# Side-chain replacements in a minibinder against a Bacteroidales helix-turn-helix protein

The target is a DNA-binding helix-turn-helix protein from Bacteroidales, or possibly one domain of it.

Target sequence: MGQKKEHSNLIKEHLKKRGITQTWLAKELGMSFSITNAYVCNRKQPNLVTIFKVADLLGVSPKELVI

Starting minibinder: GEEIEIKINENSVIYITKDDIKDLKAFIKERAPNISPEYLKEIIKFLYLVMGRARKKFGEDFENFFESLYKMVKKIAKKKK

Folding the sequences together gives this model.
């Protein structure tokens, strides 16, 4: 069953495409796994600079992380 | 700090503070020697989108901070050609 999120990012989808773990992402961001997991699962939204840092790490445009 | 909501599309919003803009400027400055011209162009496109989606919620001080970020990125992109 598909579902639509009101406030969402696409970090999870981009991690899946690239085979990148949340553990690796947390380490590269200098953040806890708990906070990183909250961002990836859309329980909390990262701030603008964190969006740019994730985009830089994944090699995508920041736009691709927020649709 | 006071958050400004910017709606990107019907399902996505970004919350921004003045500190976020300052932090992003510092991040881009640090990365500038290693940022490709192509990636800088994508940064410019995204900043333009954010500015265009920021409706009546921009305060004058916030708008000035965001515009300075945009101008800084354009200057860096121009130097790299």
């Amino acid at each position: 069953m598909g579902q639509k999120k009101e406030h969402s990012n696409l970090i999870k989808e981009h991690l899946k495409k690239r085979g990148i773990t949340q553990t690796w992402l947390a380490k590269e961001l200098g953040m806890s796994f708990s906070i990183t997991n909250a961002y990836v699962c859309n329980r909390k939204q990262p701030n603008l600079v964190t969006i740019f840092k994730v985009a830089d790490l994944l090699g995508v445009s920041p736009k691709e992380l927020v649709i | 700090g006071e958050e400004i909501e910017i709606k990107i599309n019907e399902n996505s919003v970004i919350y921004i503070t003045k500190d976020d803009i300052k932090d992003l400027k510092a991040f881009i400055k640090e990365r500038a020697p290693n940022i490709s011209p192509e990636y800088l162009k994508e940064i410019i496109k995204f900043l333009y989108l954010v500015m265009g989606r920021a409706r009546k919620k921009f305060g004058e001080d916030f708008e000035n901070f965001f515009e300075s970020l945009y101008k800084m990125v354009k200057k860096i992109a121009k130097k790299k050609k």

Every structure and outcome here is a computed prediction, and none is measured in a lab.

## 1. N9W and F46Y

Q: What effect do N9W and F46Y have on the starting binder's affinity for the target?

A: Predicted affinity falls sharply, so the starting design remains the current lead. Binder N9, in a loop, only grazes target V66 and I67, while F46 on helix 2 nestles against target F52, P62, K63 and V66. The variant has no reliable placement. A tyrosine hydroxyl may suit this largely nonpolar patch poorly, but the bulky W9 could also be responsible.

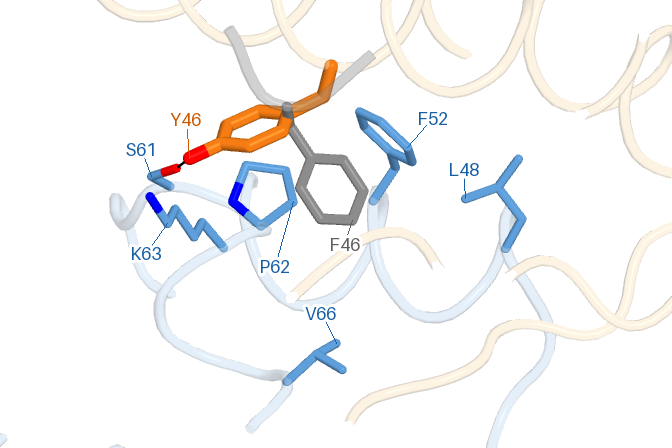
F46Y beside target F52, P62, K63 and V66, with the old side chain gray, the new one orange and target residues blue. Dashes in these pictures mark polar contacts in a single prediction; a bond that most other predictions lack is treated as absent in the text.

## 2. L24S

Q: Does the L24S variant bind less or more avidly than the current lead?

A: Far less avidly, by prediction, and it is dropped. Binder L24 on helix 1 rests against target L48, V49 and F52. With serine the binding geometry becomes uncertain, plausibly because, in this version of the binder, nothing makes up for the lost hydrophobic bulk.

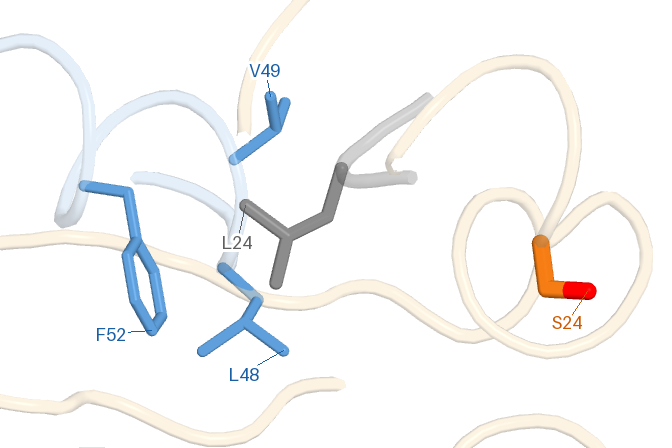
L24S beside target L48, V49 and F52.

## 3. I16V, D20E and R31E

Q: How would I16V, D20E and R31E change the interaction?

A: They are predicted to weaken it greatly, and the current lead stays. Binder I16 on strand 2 touches target L48. On helix 1, D20 hydrogen-bonds to target N47 and R31 forms a salt bridge with target D56. No dependable complex emerges for the variant. Repulsion between E31 and target D56 is one possible cause, though the replacements are not tested separately.

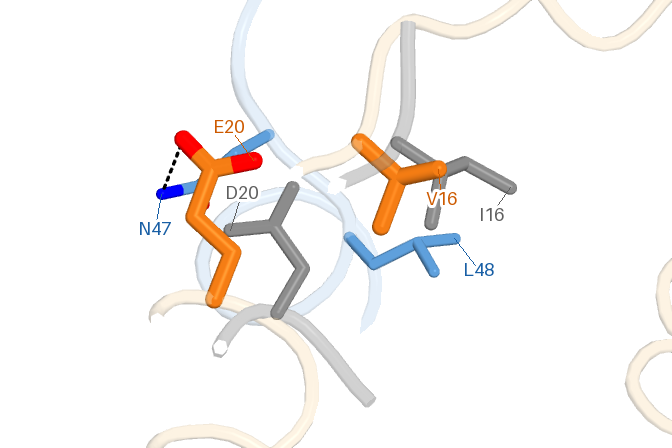
D20E and I16V beside target N47 and L48.

## 4. N11L, L24V, F27V and E42V

Q: Do N11L, L24V, F27V and E42V weaken or strengthen the binder's grip?

A: They weaken the modelled grip severely and are discarded. Binder N11 shares a backbone hydrogen bond with target S8, and E42 leans on target S61. Binder L24 and F27 together cover target L48, V49, F52, K53 and D56. The variant cannot be placed with confidence. Short, branched valines may cover less surface and fit poorly in helices.

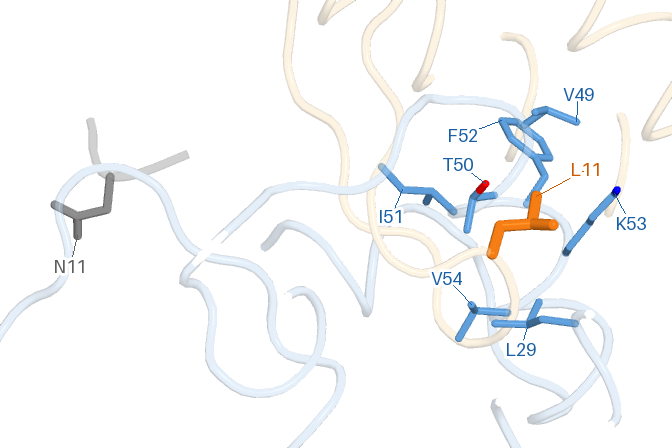
N11L, shown with target V49, I51, F52 and K53.

## 5. N9S and F46W

Q: What happens to affinity with N9S and F46W?

A: Predicted affinity increases, and this variant becomes the current lead. Binder W46 keeps the phenylalanine's partners and also reaches target L48, whereas S9 only brushes target I67. The larger ring may fill the hydrophobic patch better, but other contacts shift too. Binder Y39 gains a hydrogen bond to the backbone of target S61, while N11 and S12 lose theirs to target S8 and V66.

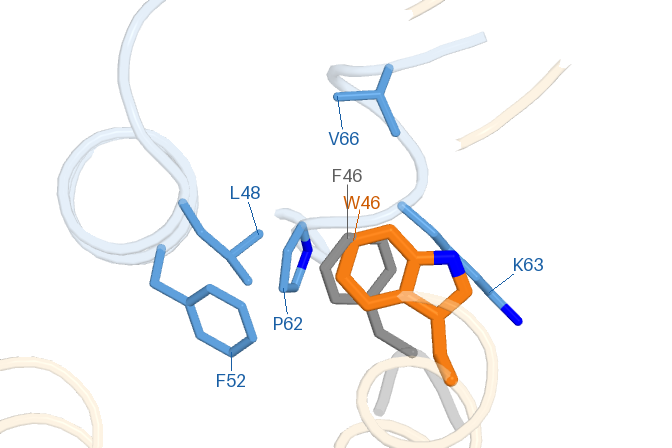
F46W among target L48, F52, P62, K63 and V66.

## 6. I14A, D20F, L24I and L47E

Q: Is binding more or less avid with I14A, D20F, L24I and L47E?

A: It is predicted to be much less avid, so none is kept. Binder I14, L24 and L47 all touch target L48, the last two also meet target F52, and D20 hydrogen-bonds to target N47. The new contacts are uncertain. Trimming I14 and putting a charge at position 47 probably undermine the hydrophobic center of the interface.

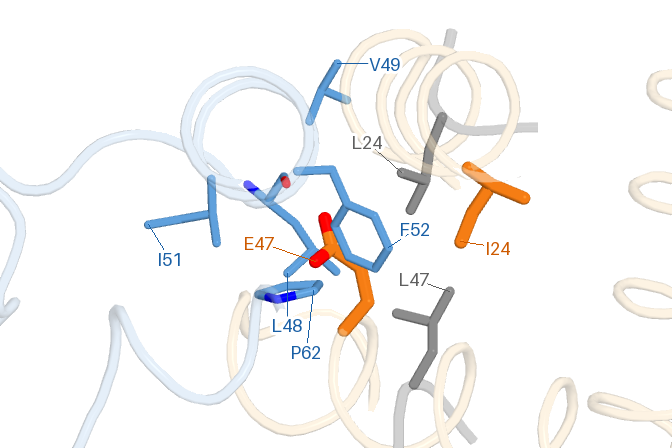
L47E and L24I near target L48, V49 and F52.

## 7. Y15P and L24S

Q: How would Y15P together with L24S alter the interaction?

A: The computed interaction is much weaker, and the current lead stands. Binder Y15 on strand 2 makes a backbone hydrogen bond with target L48, and L24 covers target L48, V49 and F52. The variant finds no convincing position. Since L24S alone hurts the starting design, this result need not count against proline.

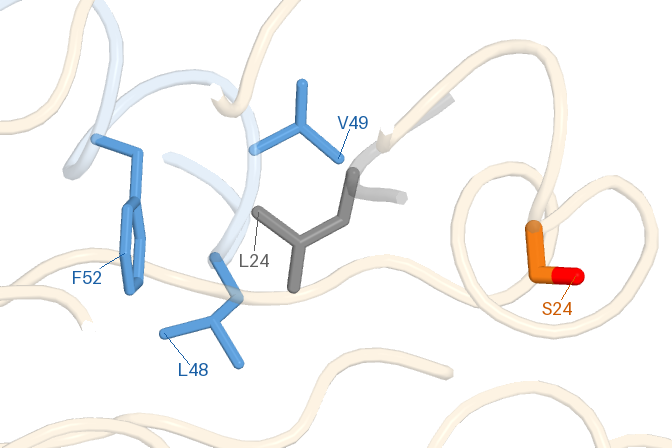
L24S facing target L48, V49 and F52.

## 8. F27M and R31Q

Q: Do F27M and R31Q loosen or tighten the grip?

A: They loosen the predicted grip a great deal and are set aside. Binder F27 lies against target F52, K53 and D56, and R31 pairs with that same aspartate. No trustworthy arrangement shows what takes their place. Methionine lacks the flat ring and glutamine the positive charge, and either loss could matter.

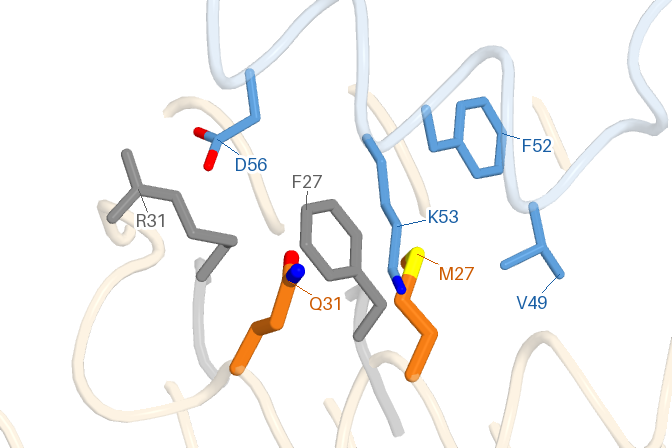
F27M and R31Q beside target F52, K53 and D56.

## 9. I8F, Y39Q and W46E

Q: How does affinity respond to I8F, Y39Q and W46E?

A: Computed affinity drops steeply, leaving the current lead unchanged. Binder I8 only skims target V66 and I67, Y39 bonds to the backbone of target S61, and W46 covers the patch around target F52 and P62. The variant's placement is unresolved. Burying a glutamate in that patch is a likely cost, though it is not isolated here.

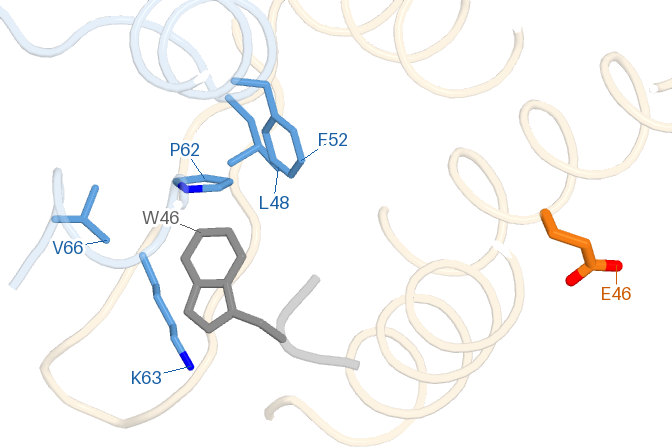
W46E among target L48, F52, P62, K63 and V66.

## 10. Y15P, I35Y, I43K and W46F

Q: Does a variant with Y15P, I35Y, I43K and W46F bind less or more avidly?

A: More avidly, as modelled, and it becomes the current lead. Binder P15 lies along target Q45, P46 and N47, where Y15 offers a backbone bond to target L48. Loop residue I35 has no steady contact, but Y35 hydrogen-bonds to target D56. Binder K43 keeps isoleucine's contacts with target F52 and P62 and adds a salt bridge to D56. Lysine seems apt here, with a nonpolar stem and a charged tip. The restored F46 gives up target L48, while binder N11 and S12 regain their hydrogen bonds. No single replacement can be credited.

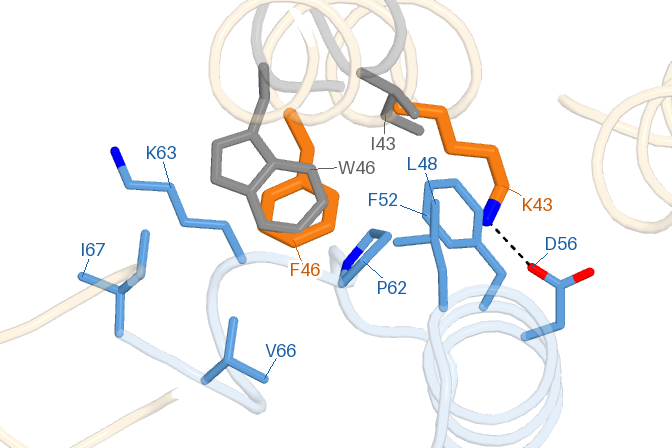
W46F and I43K near target F52, D56, P62 and V66.

## 11. N11K, D20S and L24S

Q: How would N11K, D20S and L24S affect the interaction?

A: They are predicted to strengthen it, and all are carried forward. Binder K11 keeps the backbone bond with target S8 and adds contact with target I67. Binder S20 loses aspartate's hydrogen bond to target N47. Binder S24 still touches target L48 and F52, and now hydrogen-bonds to the backbone of V49.

L24S fares badly in variants 2 and 7, so its effect appears to depend on its surroundings. The smaller residue at position 20, or the new links to target D56, may let the serine settle into place.

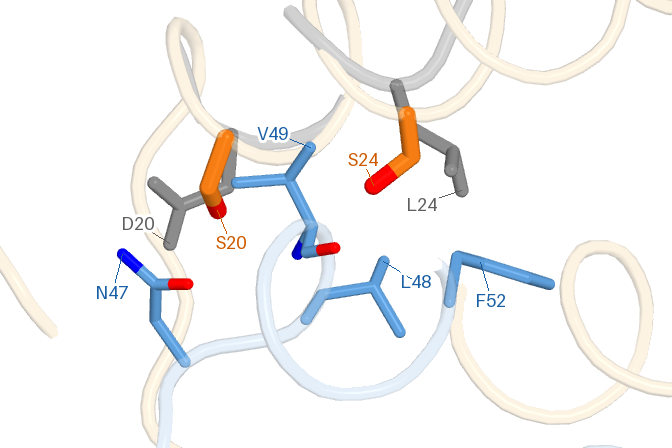
L24S and D20S beside target N47, L48, V49 and F52.

## 12. K11F, P15G, F27N and L47M

Q: What do K11F, P15G, F27N and L47M do to affinity?

A: Expected affinity decreases greatly, and the variant is dropped. Binder K11 touches target I67, P15 follows the target loop from Q45 to N47, and F27 and L47 both meet target F52. The new interface cannot be read reliably. Glycine may loosen the strand, and asparagine removes an aromatic surface.

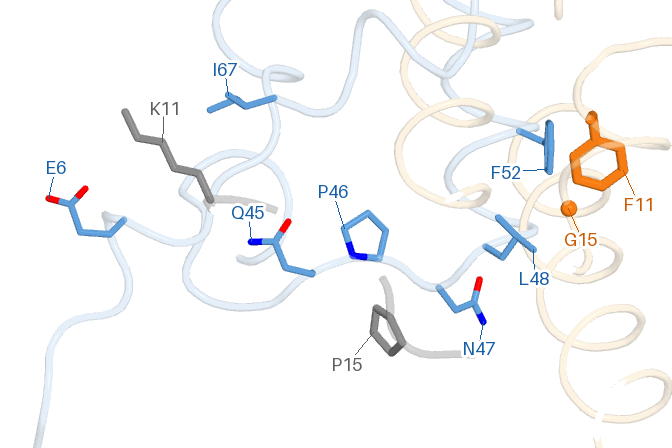
P15G and K11F near target Q45, P46, N47 and I67.

## 13. D23S, S24R, Y39L and L47F

Q: With D23S, S24R, Y39L and L47F, is the target bound less or more avidly?

A: Far less avidly in the prediction, so the current lead stays. Binder D23 touches target V49, and S24 and L47 sit against target F52. Binder Y39 hydrogen-bonds to target D56 and the backbone of A55 and V60. No clear binding mode remains. Leucine cannot replace tyrosine's hydroxyl, and the larger R24 and F47 may crowd the interface.

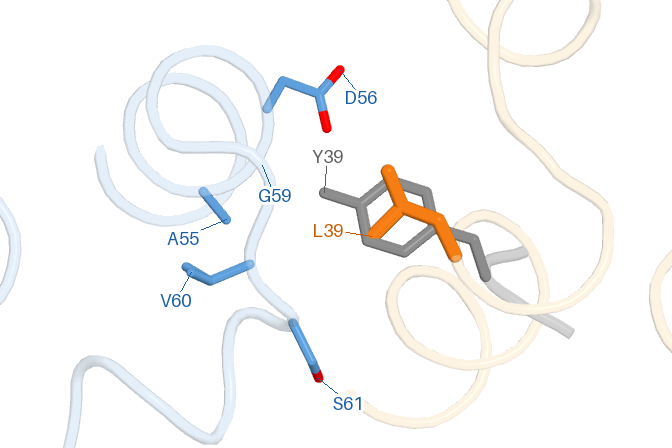
Y39L beside target A55, D56 and V60.

## 14. P15L, F27H, K45D and K75R

Q: How would the interaction change with P15L, F27H, K45D and K75R?

A: It is expected to weaken markedly, and none is retained. Binder L15 keeps the backbone bond with target L48 but loses proline's contacts with target Q45, P46 and N47. Binder H27 still meets target F52 and K53, and trades packing on D56 for a hydrogen bond. Binder positions 45 and 75 have no steady contact before or after. The lost packing may outweigh the new polar contacts.

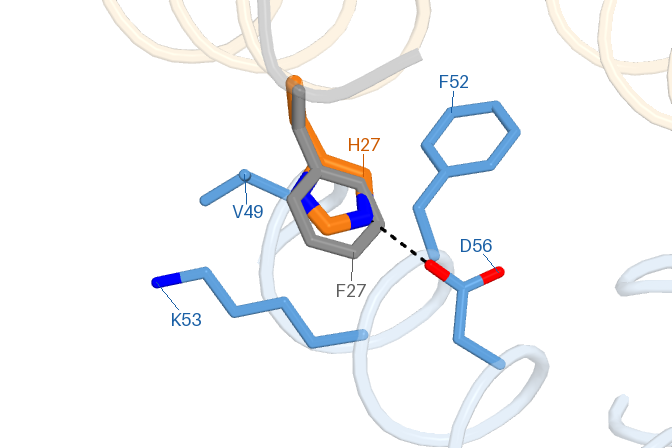
F27H beside target F52, K53 and D56.

## 15. I14K and E42Q

Q: Is the grip weaker or stronger with I14K and E42Q?

A: The computed grip is far weaker, and the current lead holds. Binder I14 tucks against target L48 and I51, and E42 forms a salt bridge with target K63. The variant lacks a credible placement. Lysine brings charge to a nonpolar site and glutamine removes an ion pair, so both may contribute.

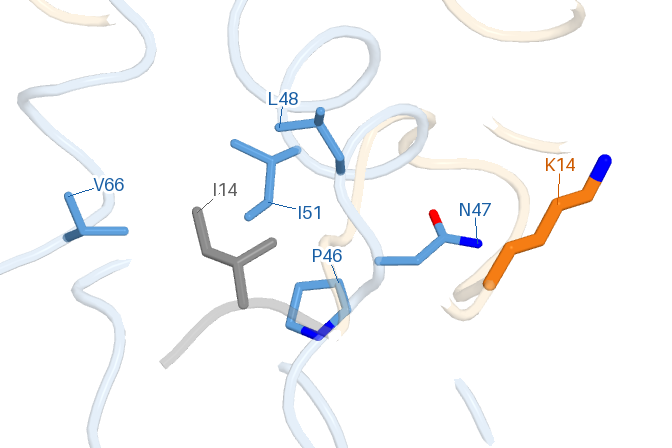
I14K near target L48, I51 and V66.

## 16. P15L, S24L and F46E

Q: What is the effect of P15L, S24L and F46E on affinity?

A: Modelled affinity falls a long way, so they are discarded. Binder P15 lines the target loop, S24 bonds to the backbone of target V49, and F46 covers target L48, F52, P62, K63 and V66. The variant's contacts are uncertain. Leucine 24 is tolerated in earlier leads, which casts more suspicion on L15 and E46, both also present in other poorly ranked variants.

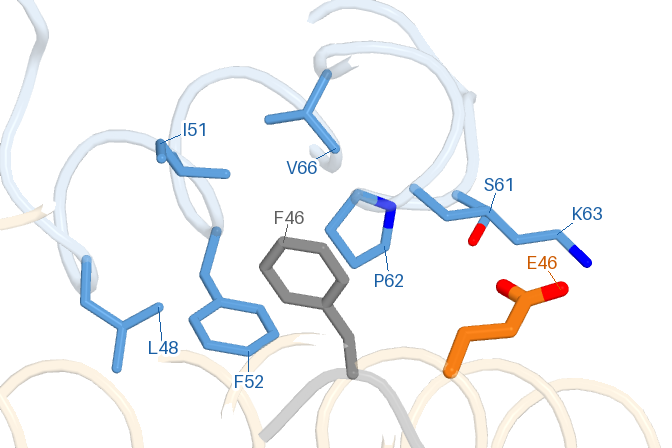
F46E among target L48, F52, P62, K63 and V66.

## 17. D61K

Q: Does the D61K variant bind less or more avidly than the current lead?

A: More avidly, by prediction, and it takes over as the current lead. Binder position 61, on helix 3, has no steady target contact with either side chain. Elsewhere, binder S20 and S24 gain contacts with target N47 and V49, while I16 and F46 lose contacts with target L48 and V66. Binder E42 swaps its salt bridge to target K63 for a hydrogen bond to target S61. These mixed shifts do not explain the gain.

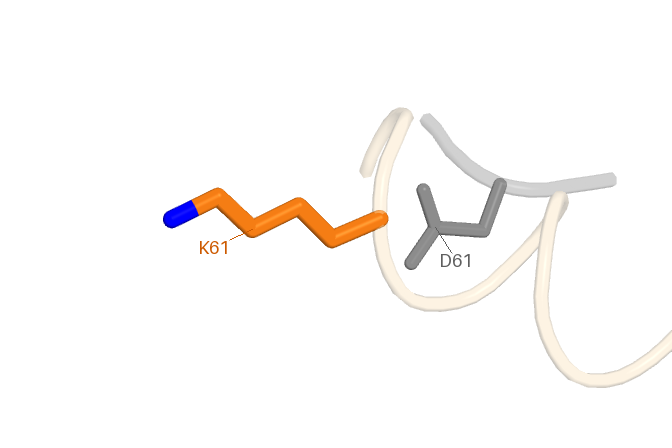
D61K on the binder, with no target residue close enough to draw.

## 18. F27Y and E42D

Q: How would F27Y and E42D change the interaction?

A: They are predicted to weaken it and are not adopted. Binder Y27 keeps phenylalanine's partners, touches target V49 and hydrogen-bonds to target D56. Binder D42 keeps its bond to target S61 and gains a salt bridge with K63. However, binder P15 and Y39 lose hydrogen bonds to the backbone of target L48 and A55, and F46 loses contact with target L48. Local gains may come at the expense of the wider fit.

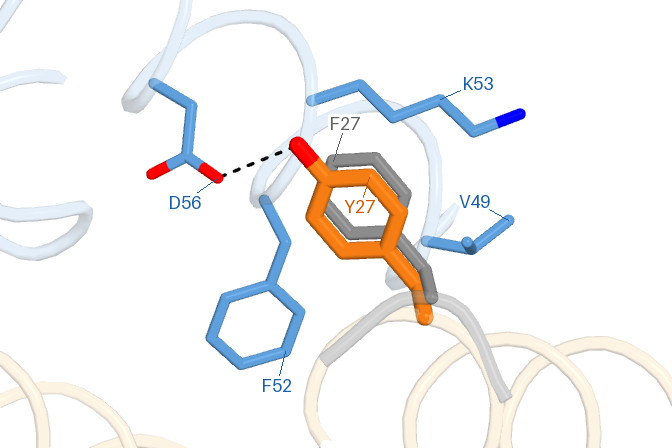
F27Y beside target V49, F52, K53 and D56.

## 19. I8A, S12F, I14W and L47M

Q: Do I8A, S12F, I14W and L47M weaken or strengthen the grip?

A: They greatly weaken the predicted grip, and the current lead stays. Binder A8 touches target V66 instead of I67, and M47 keeps leucine's contact with target F52. Binder F12 spreads over more surface but loses serine's hydrogen bonds to target S8 and V66. Binder W14 gains a bond to the backbone of target P46 and gives up V66. Binder P15 also loses its backbone bond with target L48, suggesting that the large rings displace the strand.

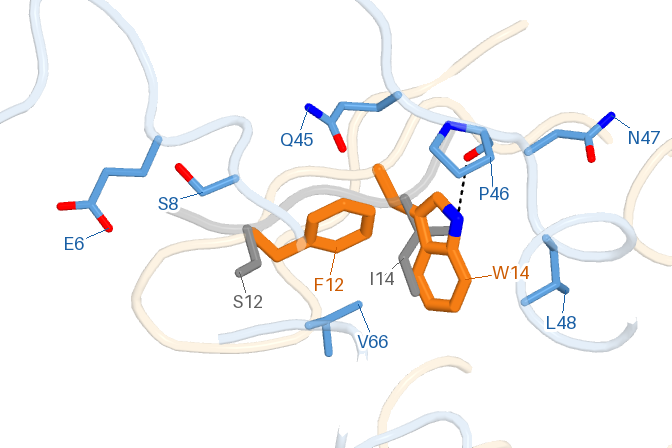
S12F and I14W near target S8, Q45, P46, L48 and V66.

## The best design and what the target wants

The best design is variant 17, predicted to bind far better than the start. It carries N9S, N11K, Y15P, D20S, L24S, I35Y, I43K and D61K.

Final sequence: GEEIEIKISEKSVIPITKDSIKDSKAFIKERAPNYSPEYLKEKIKFLYLVMGRARKKFGEKFENFFESLYKMVKKIAKKKK

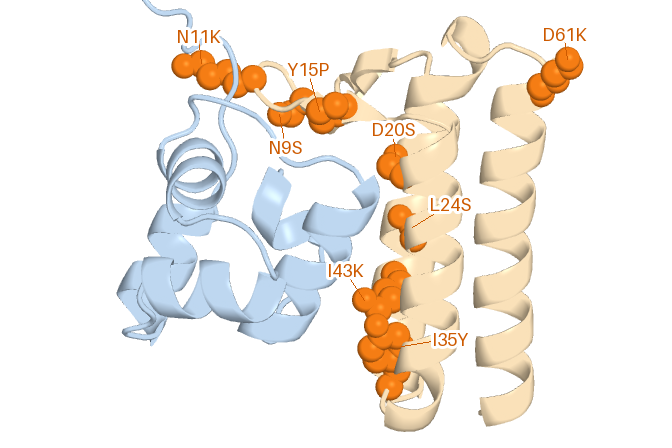
The whole final complex, with the target pale blue, the binder pale orange and side chains that differ from the start as orange spheres.

The predictions favor nonpolar cover for target L48, I51, F52 and P62, supplied by binder I14, F27, F46 and L47, with tryptophan also accepted at position 46. Around target D56 they favor positive charges and hydrogen-bond donors, here binder R31, K43, Y35 and Y39. Compact residues suit the strand and the loop before it: binder P15 follows the target loop at Q45 to N47, and S12 bonds to the target backbone. Binder position 24 takes leucine in the early leads, while serine is favored only in the later setting that includes K11 and S20.

The predictions disfavor variants that put charge at binder positions 14, 46 or 47, place large rings at 12 and 14, replace F27 or P15, or remove the charge of R31 or the hydroxyl of Y39. Most of these preferences are inferred from replacements made together, so each is best judged by how the whole interface responds.